The target was a bacterial CBS domain-containing protein.

Target sequence: MGGYDAAAIRQLVEHSAAAGTLDRQNHEALAGALDLQTLTLGDLLPQGQHPVKVAPDADVEAVQNAAACSGHLRILVQPDHTPESVPGVVHVRDTLTMEPSAPIQPLIQQALTLPSTTPLHEALASMRRNSRQLAAVTQDNRFTGVVTLTDVLRGVLPRAA

Starting nanobody, numbered sequentially along the chain: QVQLVESGGGSVQAGGSLRLSCAASGYTNYIPYMAWFRQAPGKGDERVAVIRRYNGETNYADSVKGRFTISQDNAKNTVYLQMNSLKPEDTALYYCASLSIPPGRPLETNWGQGTQVTVSS

Structure prediction before any mutation:
């Protein structure tokens, strides 16, 4: 007789009952049926969209226009010819005292960068520890998108209960 | 909301092949997982195949490993199920499901109505 602990036996019983009737309106039953044990940052990235960005040789006006058009306060900075490079970040607030034609290079900050395989709870801890509201996500060391702290929190909360 | 529409079902002789499609529409930008399920007459639901869309990672039921392949076309927001070496026990209603994590919205599940596959001996 194999040794099951009580939690494993309960899970086996619950799985057997669910195999007979799947409640298609139940999010937890679907997540279990999909074997979704741990979400990662890659799971939060939007499919088929590109983040709003400016080139490194842009001026303050370009950043302000990108922010106005997109509604984002943090604008990515990345060369057009290397879309897979990890971007820098400029916050629009930092441009408010500068001339519109001023270069943005002095304002560029390094993005917090995390692999797409990073579990959401680890991403949350890292973003909080570094006081960052935005992280660049990489897959195979290539930039694939950004996530906000809010995005990560929303993906964690249903499981944190 | 995400709407899922399956197609490609039909009747086929044992040993034959079929390719099912599941097209997603609506708010499709935030669907990390899509899957195929099947329900045979008088039986419960069985998860057939799952794909994790951002990296292409897949998982299959033991009963279909080596015979079925899930794949995706992100440009068309469509997943496919290539079914080879079909057996009479593969006869079922095949339907797709998705798990969505839209920003600013609760986690959502979506289900298609299904497409019938019939495999005759």
């Amino acid at each position: 007789m194999g040794g099951y602990d009580a939690a494993a036996i309960r899970q086996l019983v619950e799985h057997s009952a669910a195999a007979g009737t799947l409640d298609r309106q139940n999010h937890e039953a679907l997540a279990g049926a999909l074997d979704l044990q741990t979400l990662t940052l890659g799971d939060l990235l939007p499919q088929g969209q590109h983040p709003v960005k400016v080139a490194p040789d842009a001026d303050v006006e370009a950043v302000q226009n990108a922010a106005a058009c997109s509604g984002h306060l943090r604008i990515l900075v990345q060369p057009d010819h290397t879309p897979e490079s990890v971007p820098g970040v400029v916050h629009v607030r930092d441009t408010l005292t500068m001339e519109p034609s001023a270069p943005i290079q002095p304002l560029i900050q390094q993005a917090l960068t995390l692999p797409s395989t990073t579990p959401l709870h680890e991403a949350l801890a890292s973003m909080r520890r570094n006081s960052r509201q935005l992280a660049a996500v990489t897959q195979d060391n290539r930039f694939t998108g950004v996530v906000t702290l809010t995005d990560v929190l929303r993906g964690v909360l249903p499981r944190a209960a | 909301q995400v709407q899922l529409v399956e197609s490609g079902g039909g009747s086929v002789q044992a040993g034959g092949s079929l390719r099912l499609s599941c097209a997603a529409s609506g708010y499709t930008n935030y669907i990390p997982y899509m899957a195929w399920f099947r329900q045979a007459p008088g039986k419960g639901d069985e998860r057939v195949a799952v794909i994790r869309r951002y990296n292409g990672e897949t998982n299959y039921a033991d009963s279909v490993k080596g015979r079925f392949t899930i794949s995706q076309d992100n440009a068309k927001n469509t997943v496919y199920l290539q079914m080879n070496s079909l057996k009479p026990e593969d006869t079922a209603l095949y339907y797709c499901a998705s798990l969505s994590i839209p920003p600013g919205r609760p986690l959502e599940t979506n289900w298609g109505q299904g497409t019938q596959v019939t495999v005759s001996s």

All structures and binding changes described here were predicted by computation, and none was observed in an experiment.

The first variant, Pro32→Ala/Tyr33→Phe/Ile101→Tyr/Thr109→Pro, came out ahead of the starting nanobody in the prediction. In CDR1, Tyr33 had touched the target's Leu36, and Phe33 extended that contact to Leu39 and Asp43, while Ala32 eased away from Asp43. In CDR3, Tyr101 gave up isoleucine's contact with the target's Leu39, kept Leu44 and hydrogen-bonded to the backbone of Arg154 and Gly155. Pro109 lay against the target's His27 and Leu30, as threonine had. No single mutation could be credited, and all four were carried forward in what became the current lead.

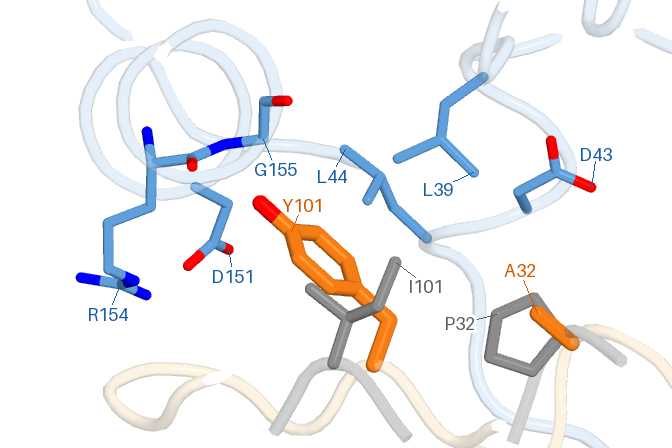
Ile101→Tyr and Pro32→Ala near the target's Leu39, Asp43, Leu44, Arg154 and Gly155, with old side chains gray, new ones orange and target residues blue. Here and below, any dashes link polar atoms that lie close in one sampled model; some don't hold up in repeat predictions, and the text doesn't count them.

Ser98→Ile, in CDR3, came out about level with the current lead in the prediction and was not kept. Both side chains only grazed the target's Leu30, so the extra hydrocarbon found little to cover. The binder's Arg53 and Asn74 lost their hydrogen bonds to the target's Gln47 without a net penalty, while Tyr101 picked up the target's Leu39.

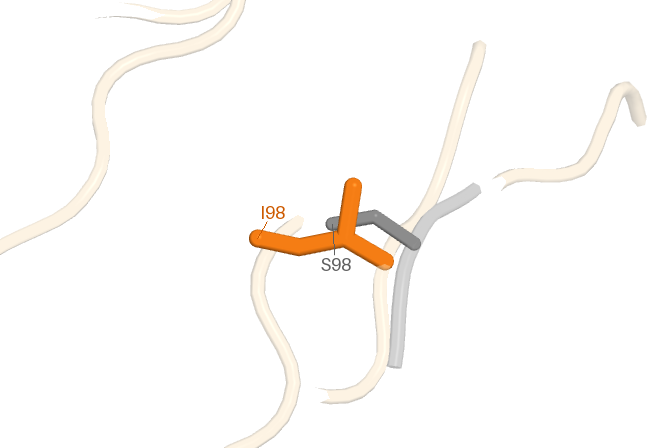
Ser98→Ile, with no target residue close enough to be drawn.

With Arg53→Trp in CDR2, the nanobody was less likely to bind, by the model. Tryptophan still rested on the target's Gln47 but lacked arginine's hydrogen bond, and the binder's Asn74 also let go of Gln47. Similar losses had been harmless in the previous variant, so they did not fully explain the result. A bulky, rigid ring may simply have suited this polar spot poorly.

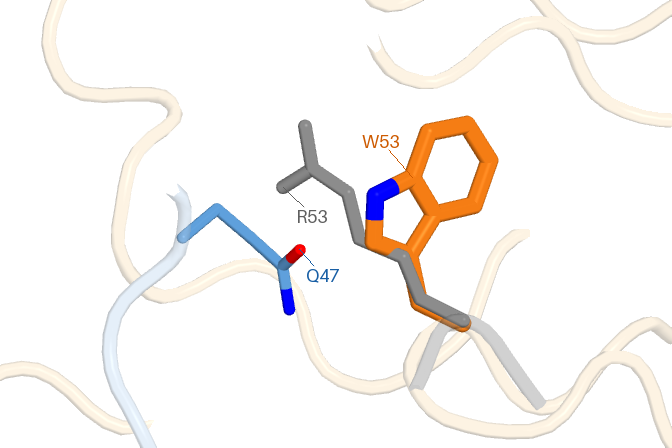
Arg53→Trp beside the target's Gln47.

Tyr101→Ser fell behind the current lead in the prediction. Serine hydrogen-bonded to the backbone of the target's Asp43, but gave up tyrosine's packing on Leu44 and Gly155 and its bonds to the Arg154 and Gly155 backbone. A short polar side chain apparently could not replace the ring's surface and reach.

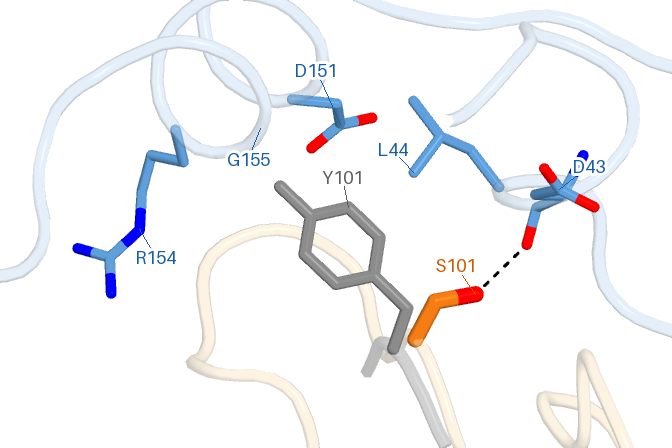
Tyr101→Ser with the target's Asp43, Leu44, Arg154 and Gly155.

The combination Asn29→Asp/Tyr54→Asn/Pro106→Leu/Pro109→Thr was less likely to bind, by the model. In CDR2, Tyr54 had spread across the target's Gly42, Asp43, Ser116 and Gln139 and hydrogen-bonded to Thr40 and the Ser116 backbone. Asn54 managed only contact with Gly42 and a bond to Asp43. In CDR3, Leu106 lost proline's contact with the target's Arg159, whereas Thr109 added hydrogen bonds to His27. Asp29 in CDR1 preserved a backbone bond to the target's Gln47. The shrunken footprint at position 54 was a plausible cause, though not an isolated one.

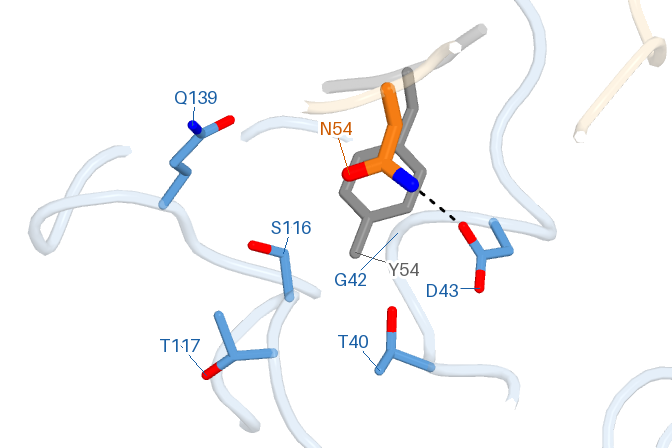
Tyr54→Asn among the target's Thr40, Gly42, Asp43, Ser116 and Gln139.

Ser98→Asp came out far behind in the prediction. The model could not place the nanobody with confidence, so there were no new contacts to read. Since serine and isoleucine had both been tolerated near the target's Leu30, the likely problem was a negative charge in a sheltered, nonpolar setting.

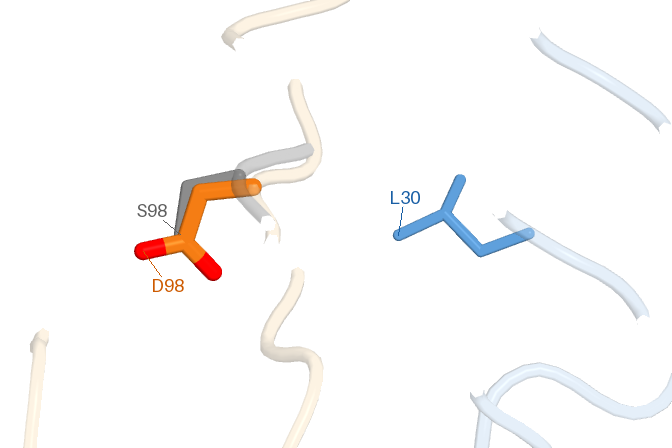
Ser98→Asp near the target's Leu30, with the variant overlaid on the current lead's pose.

By the model, Phe33→Leu made binding less likely. Phenylalanine had spanned the target's Leu36, Leu39 and Asp43, whereas leucine merely brushed Leu34. The nanobody shifted, and its Val50 came off the target's Leu34. Hydrophobicity alone seemed insufficient here without the ring's breadth.

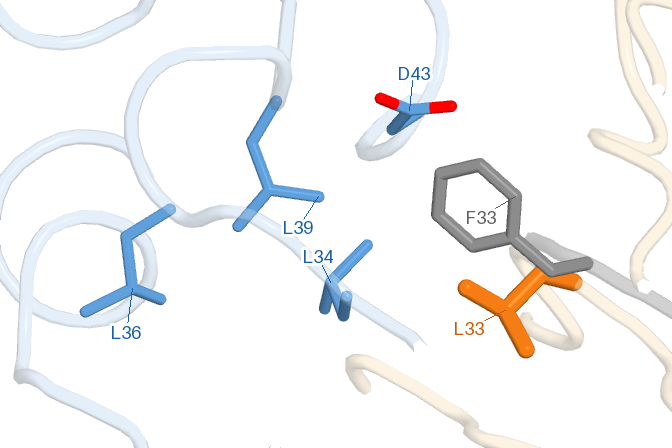
Phe33→Leu with the target's Leu34, Leu36, Leu39 and Asp43.

Pro103→Arg, in CDR3, came out ahead in the prediction and became the current lead. Like proline, arginine made only glancing contact with the target's Asp151 and Arg154, and it formed no salt bridge. The binder's Tyr54 gained a backbone hydrogen bond with the target's Gln139. These contacts explained little, although a freer loop or longer-range attraction to Asp151 might have helped.

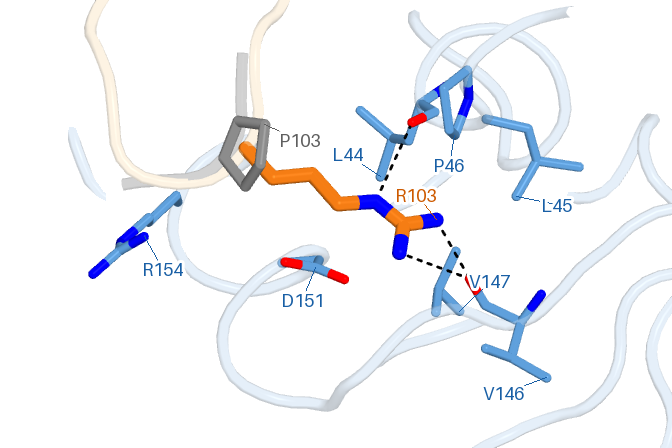
Pro103→Arg near the target's Leu44, Pro46, Asp151 and Arg154.

Phe33→Arg left the nanobody less likely to bind than the current lead, by the model. Arginine formed a salt bridge with the target's Asp43 and a hydrogen bond to the Gln37 backbone, but abandoned Leu36 and Leu39. The polar gains evidently did not make up for uncovering those leucines.

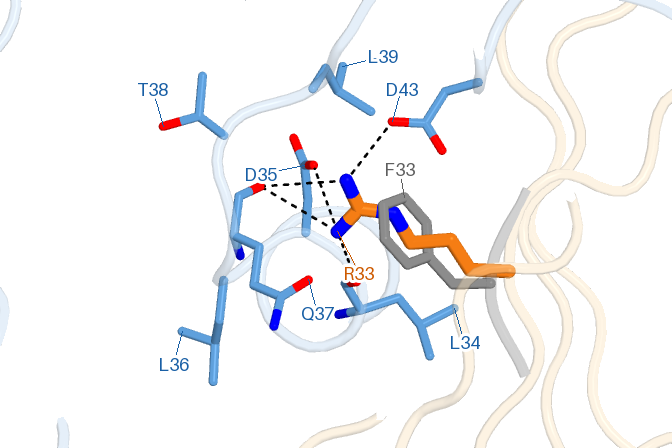
Phe33→Arg with the target's Leu36, Gln37, Leu39 and Asp43.

Tyr30→Lys/Arg53→Gln/Tyr54→Thr/Tyr101→Gln was much less likely to bind, by the model. No reliable complex emerged. The replaced residues had touched the target at Pro46 (Tyr30), Gln47 (Arg53), the patch around Gly42 (Tyr54) and Leu44 (Tyr101). Stripping aromatic surface from all three CDRs probably removed too much packing, but the damage could not be apportioned.

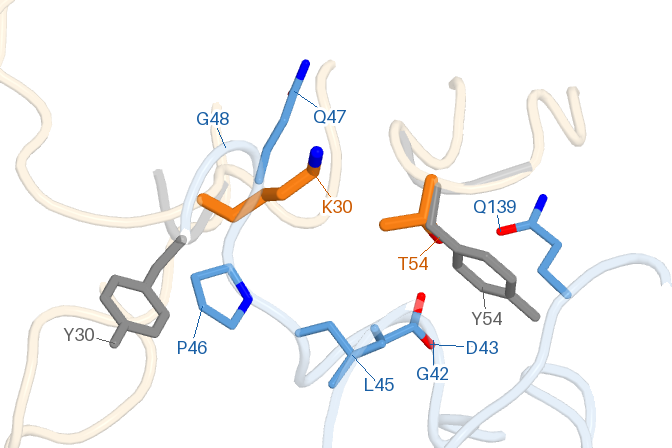
Tyr54→Thr and Tyr30→Lys near the target's Gly42, Asp43, Pro46 and Gln139, with the variant overlaid on the current lead's pose.

With Leu107→Arg in CDR3, the nanobody was more likely to bind, by the model, and this variant became the current lead. Leucine had leaned on the target's His27, whereas Arg107 made a backbone hydrogen bond with it. The binder's Leu99 and Tyr101 also closed in on His27, with Tyr101 adding a hydrogen bond. The benefit seemed to come from the loop settling around the histidine more than from any pairing of the new charge.

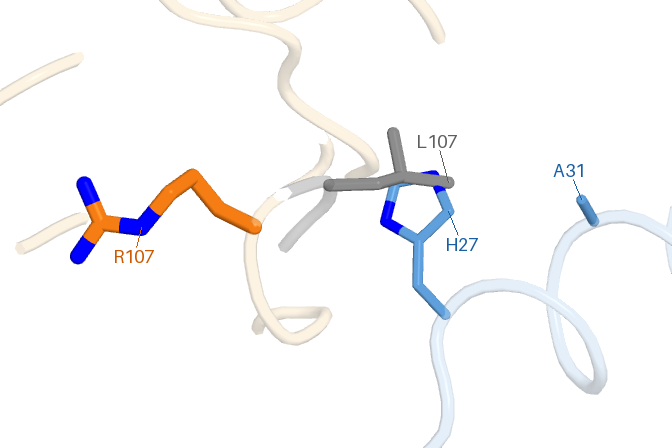
Leu107→Arg beside the target's His27 and Ala31.

In the prediction, Asn29→Gln/Phe33→Trp/Ser100→Asn/Tyr101→Leu landed far behind the current lead. Trp33 touched the target's Gln37 in place of Leu36, Leu39 and Asp43. Leu101 stayed on the target's Leu39 and Leu44 but lost His27, as Asn100 lost serine's faint contact there. Gln29 kept its backbone bond to the target's Gln47. The nanobody moved, pulling framework residues Phe37 and Asp45 off the target's Leu22. A new salt bridge from Arg103 to the target's Asp151 did not rescue the combination.

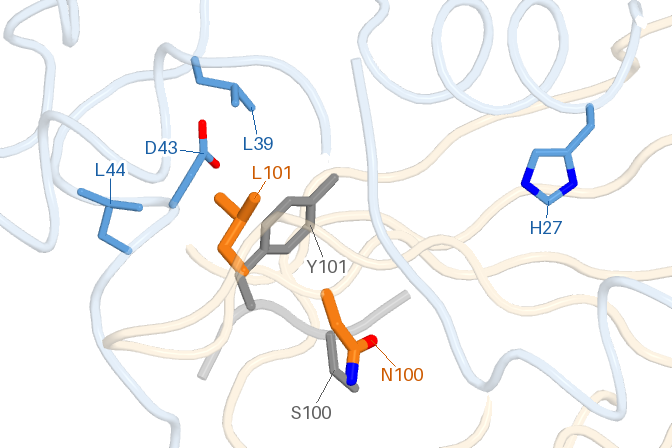
Tyr101→Leu and Ser100→Asn with the target's His27, Leu39, Asp43 and Leu44.

Pro109→Met was less likely to bind, by the model. Proline had nestled against the target's Gln25, Asn26, His27 and Leu30, while the longer methionine reached from His27 toward Ala31 and Leu34. The pose changed, separating the binder's Phe33 from the target's Leu36 and breaking the salt bridge between framework Asp45 and the target's Arg24. This suggested that a compact residue let the neighboring surfaces seat better.

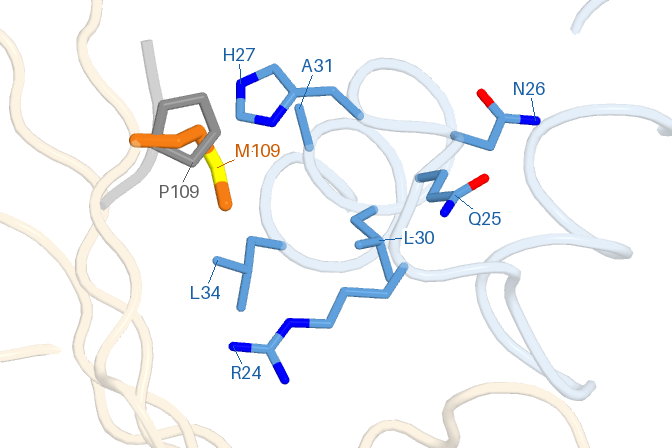
Pro109→Met along the target's Gln25, Asn26, His27, Leu30, Ala31 and Leu34.

Tyr54→His came out behind in the prediction. Histidine retained the hydrogen bond to the target's Thr40 and the packing on Gly42, Asp43 and Ser116, but lost Gln139 and the bond to the Ser116 backbone. Tyrosine's greater length appeared to matter, consistent with the earlier combinations that had shortened this residue.

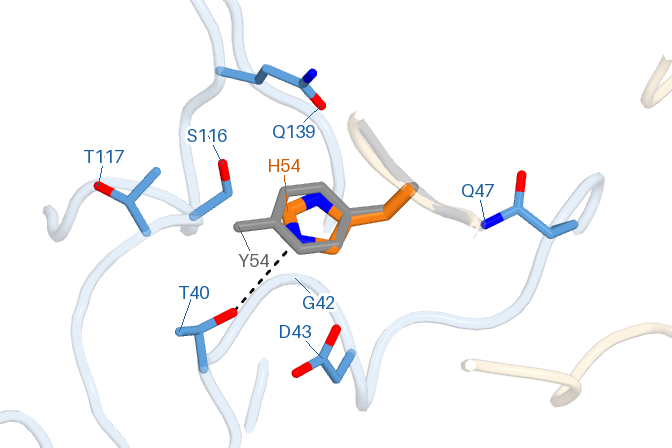
Tyr54→His among the target's Thr40, Gly42, Asp43, Ser116 and Gln139.

The model rated Arg52→Leu/Ser100→Thr/Arg103→His/Pro109→Leu far less likely to bind. It found no trustworthy docking arrangement. Leucine could not reproduce the salt bridge from CDR2's Arg52 to the target's Asp43, or its hydrogen bond to the Thr38 backbone, and position 109 again grew bulkier. Either could have contributed, as could the mutations at Ser100, near the target's His27, and Arg103, near its Arg154.

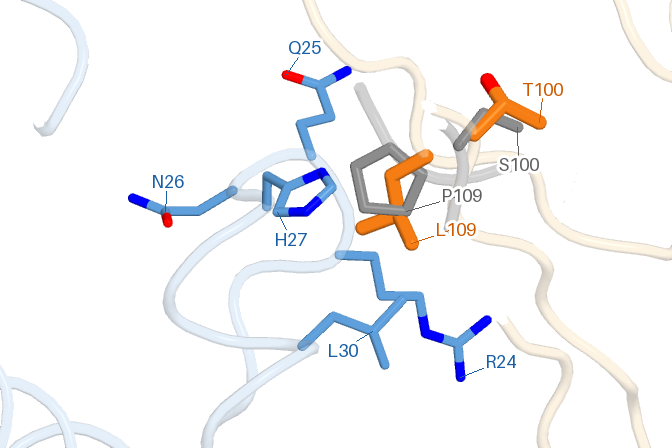
Pro109→Leu and Ser100→Thr near the target's Gln25, Asn26, His27 and Leu30, with the variant overlaid on the current lead's pose.

Leu99→Ile/Tyr101→Ile/Pro106→Gly/Arg107→Phe, all in CDR3, came out behind in the prediction. Every mutated position lost contact with the target's His27. Ile99 kept the target's Leu30 and Leu34, Ile101 kept Leu39 and Leu44, and Phe107 found Leu34 and Leu39, while Gly106 scarcely reached Arg159. The nanobody shifted, and the added hydrophobic contact seemingly could not replace the hold on the histidine.

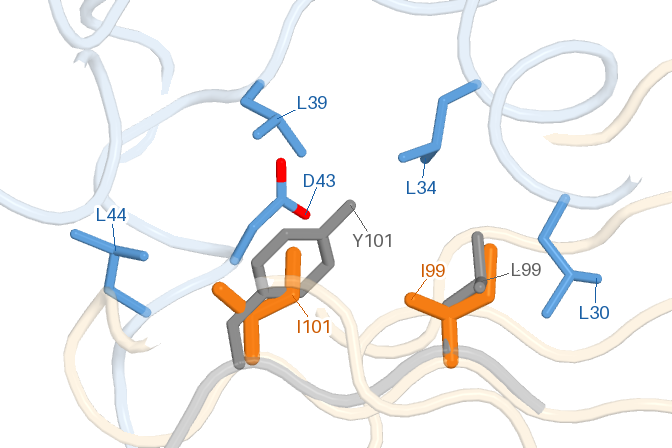
Tyr101→Ile and Leu99→Ile with the target's Leu30, Leu34, Leu39 and Leu44, with the old binder overlaid on the new pose.

Tyr101→His made the nanobody less likely to bind, by the model. The smaller ring stayed on the target's Leu39 but lost Leu44 and His27. The pose shifted, at the cost of Phe33's contact with the target's Leu36 and Asp45's salt bridge to its Arg24. As with serine, the substitute seemed too short to bridge this site.

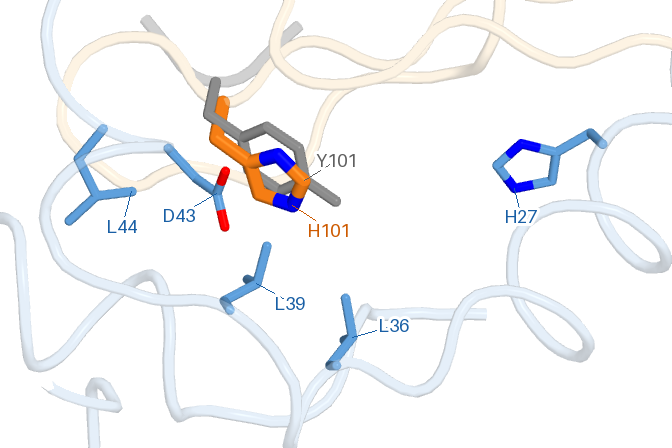
Tyr101→His with the target's His27, Leu36, Leu39 and Leu44.

The best design overall carried Pro32→Ala/Tyr33→Phe/Ile101→Tyr/Pro103→Arg/Leu107→Arg/Thr109→Pro. It came out far ahead of the starting nanobody in the prediction, with a confidently modelled interface.

Final sequence: QVQLVESGGGSVQAGGSLRLSCAASGYTNYIAFMAWFRQAPGKGDERVAVIRRYNGETNYADSVKGRFTISQDNAKNTVYLQMNSLKPEDTALYYCASLSYPRGRPREPNWGQGTQVTVSS

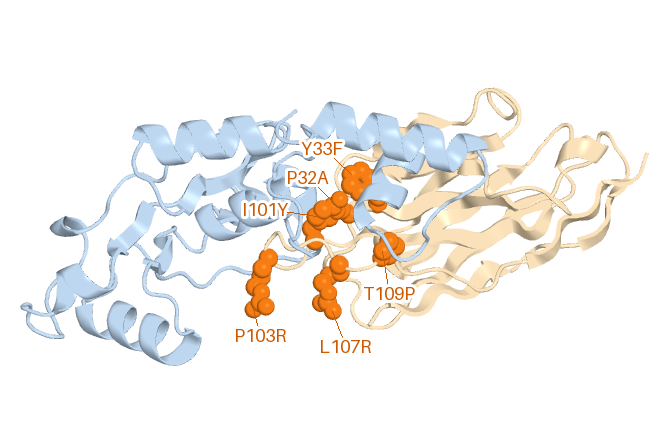
The final complex, with the target pale blue, the binder pale orange and side chains that differ from the start shown as orange spheres.

Against this target, the predictions favored covering its leucines and surrounding its His27. Phenylalanine at binder position 33 suited the target's Leu36 and Leu39, and tyrosine at 101 linked Leu39 and Leu44 to His27. Leu99, Pro106, the Arg107 backbone and a compact Pro109 completed the hold on that histidine. Framework residues Phe37 and Trp111, never varied, covered the target's Leu22 and Leu30. On the polar side, the preferred design used a full-length tyrosine at 54 to reach the target's Ser116 and Gln139, Arg52 to pair with its Asp43, and Arg53 to meet its Gln47. Arginine at 103 was also favored, for unclear reasons. The predictions argued against shrinking the aromatic residues at 33, 54 or 101, adding bulk at 53 or 109, placing a negative charge at 98, or trading leucine packing for a salt bridge.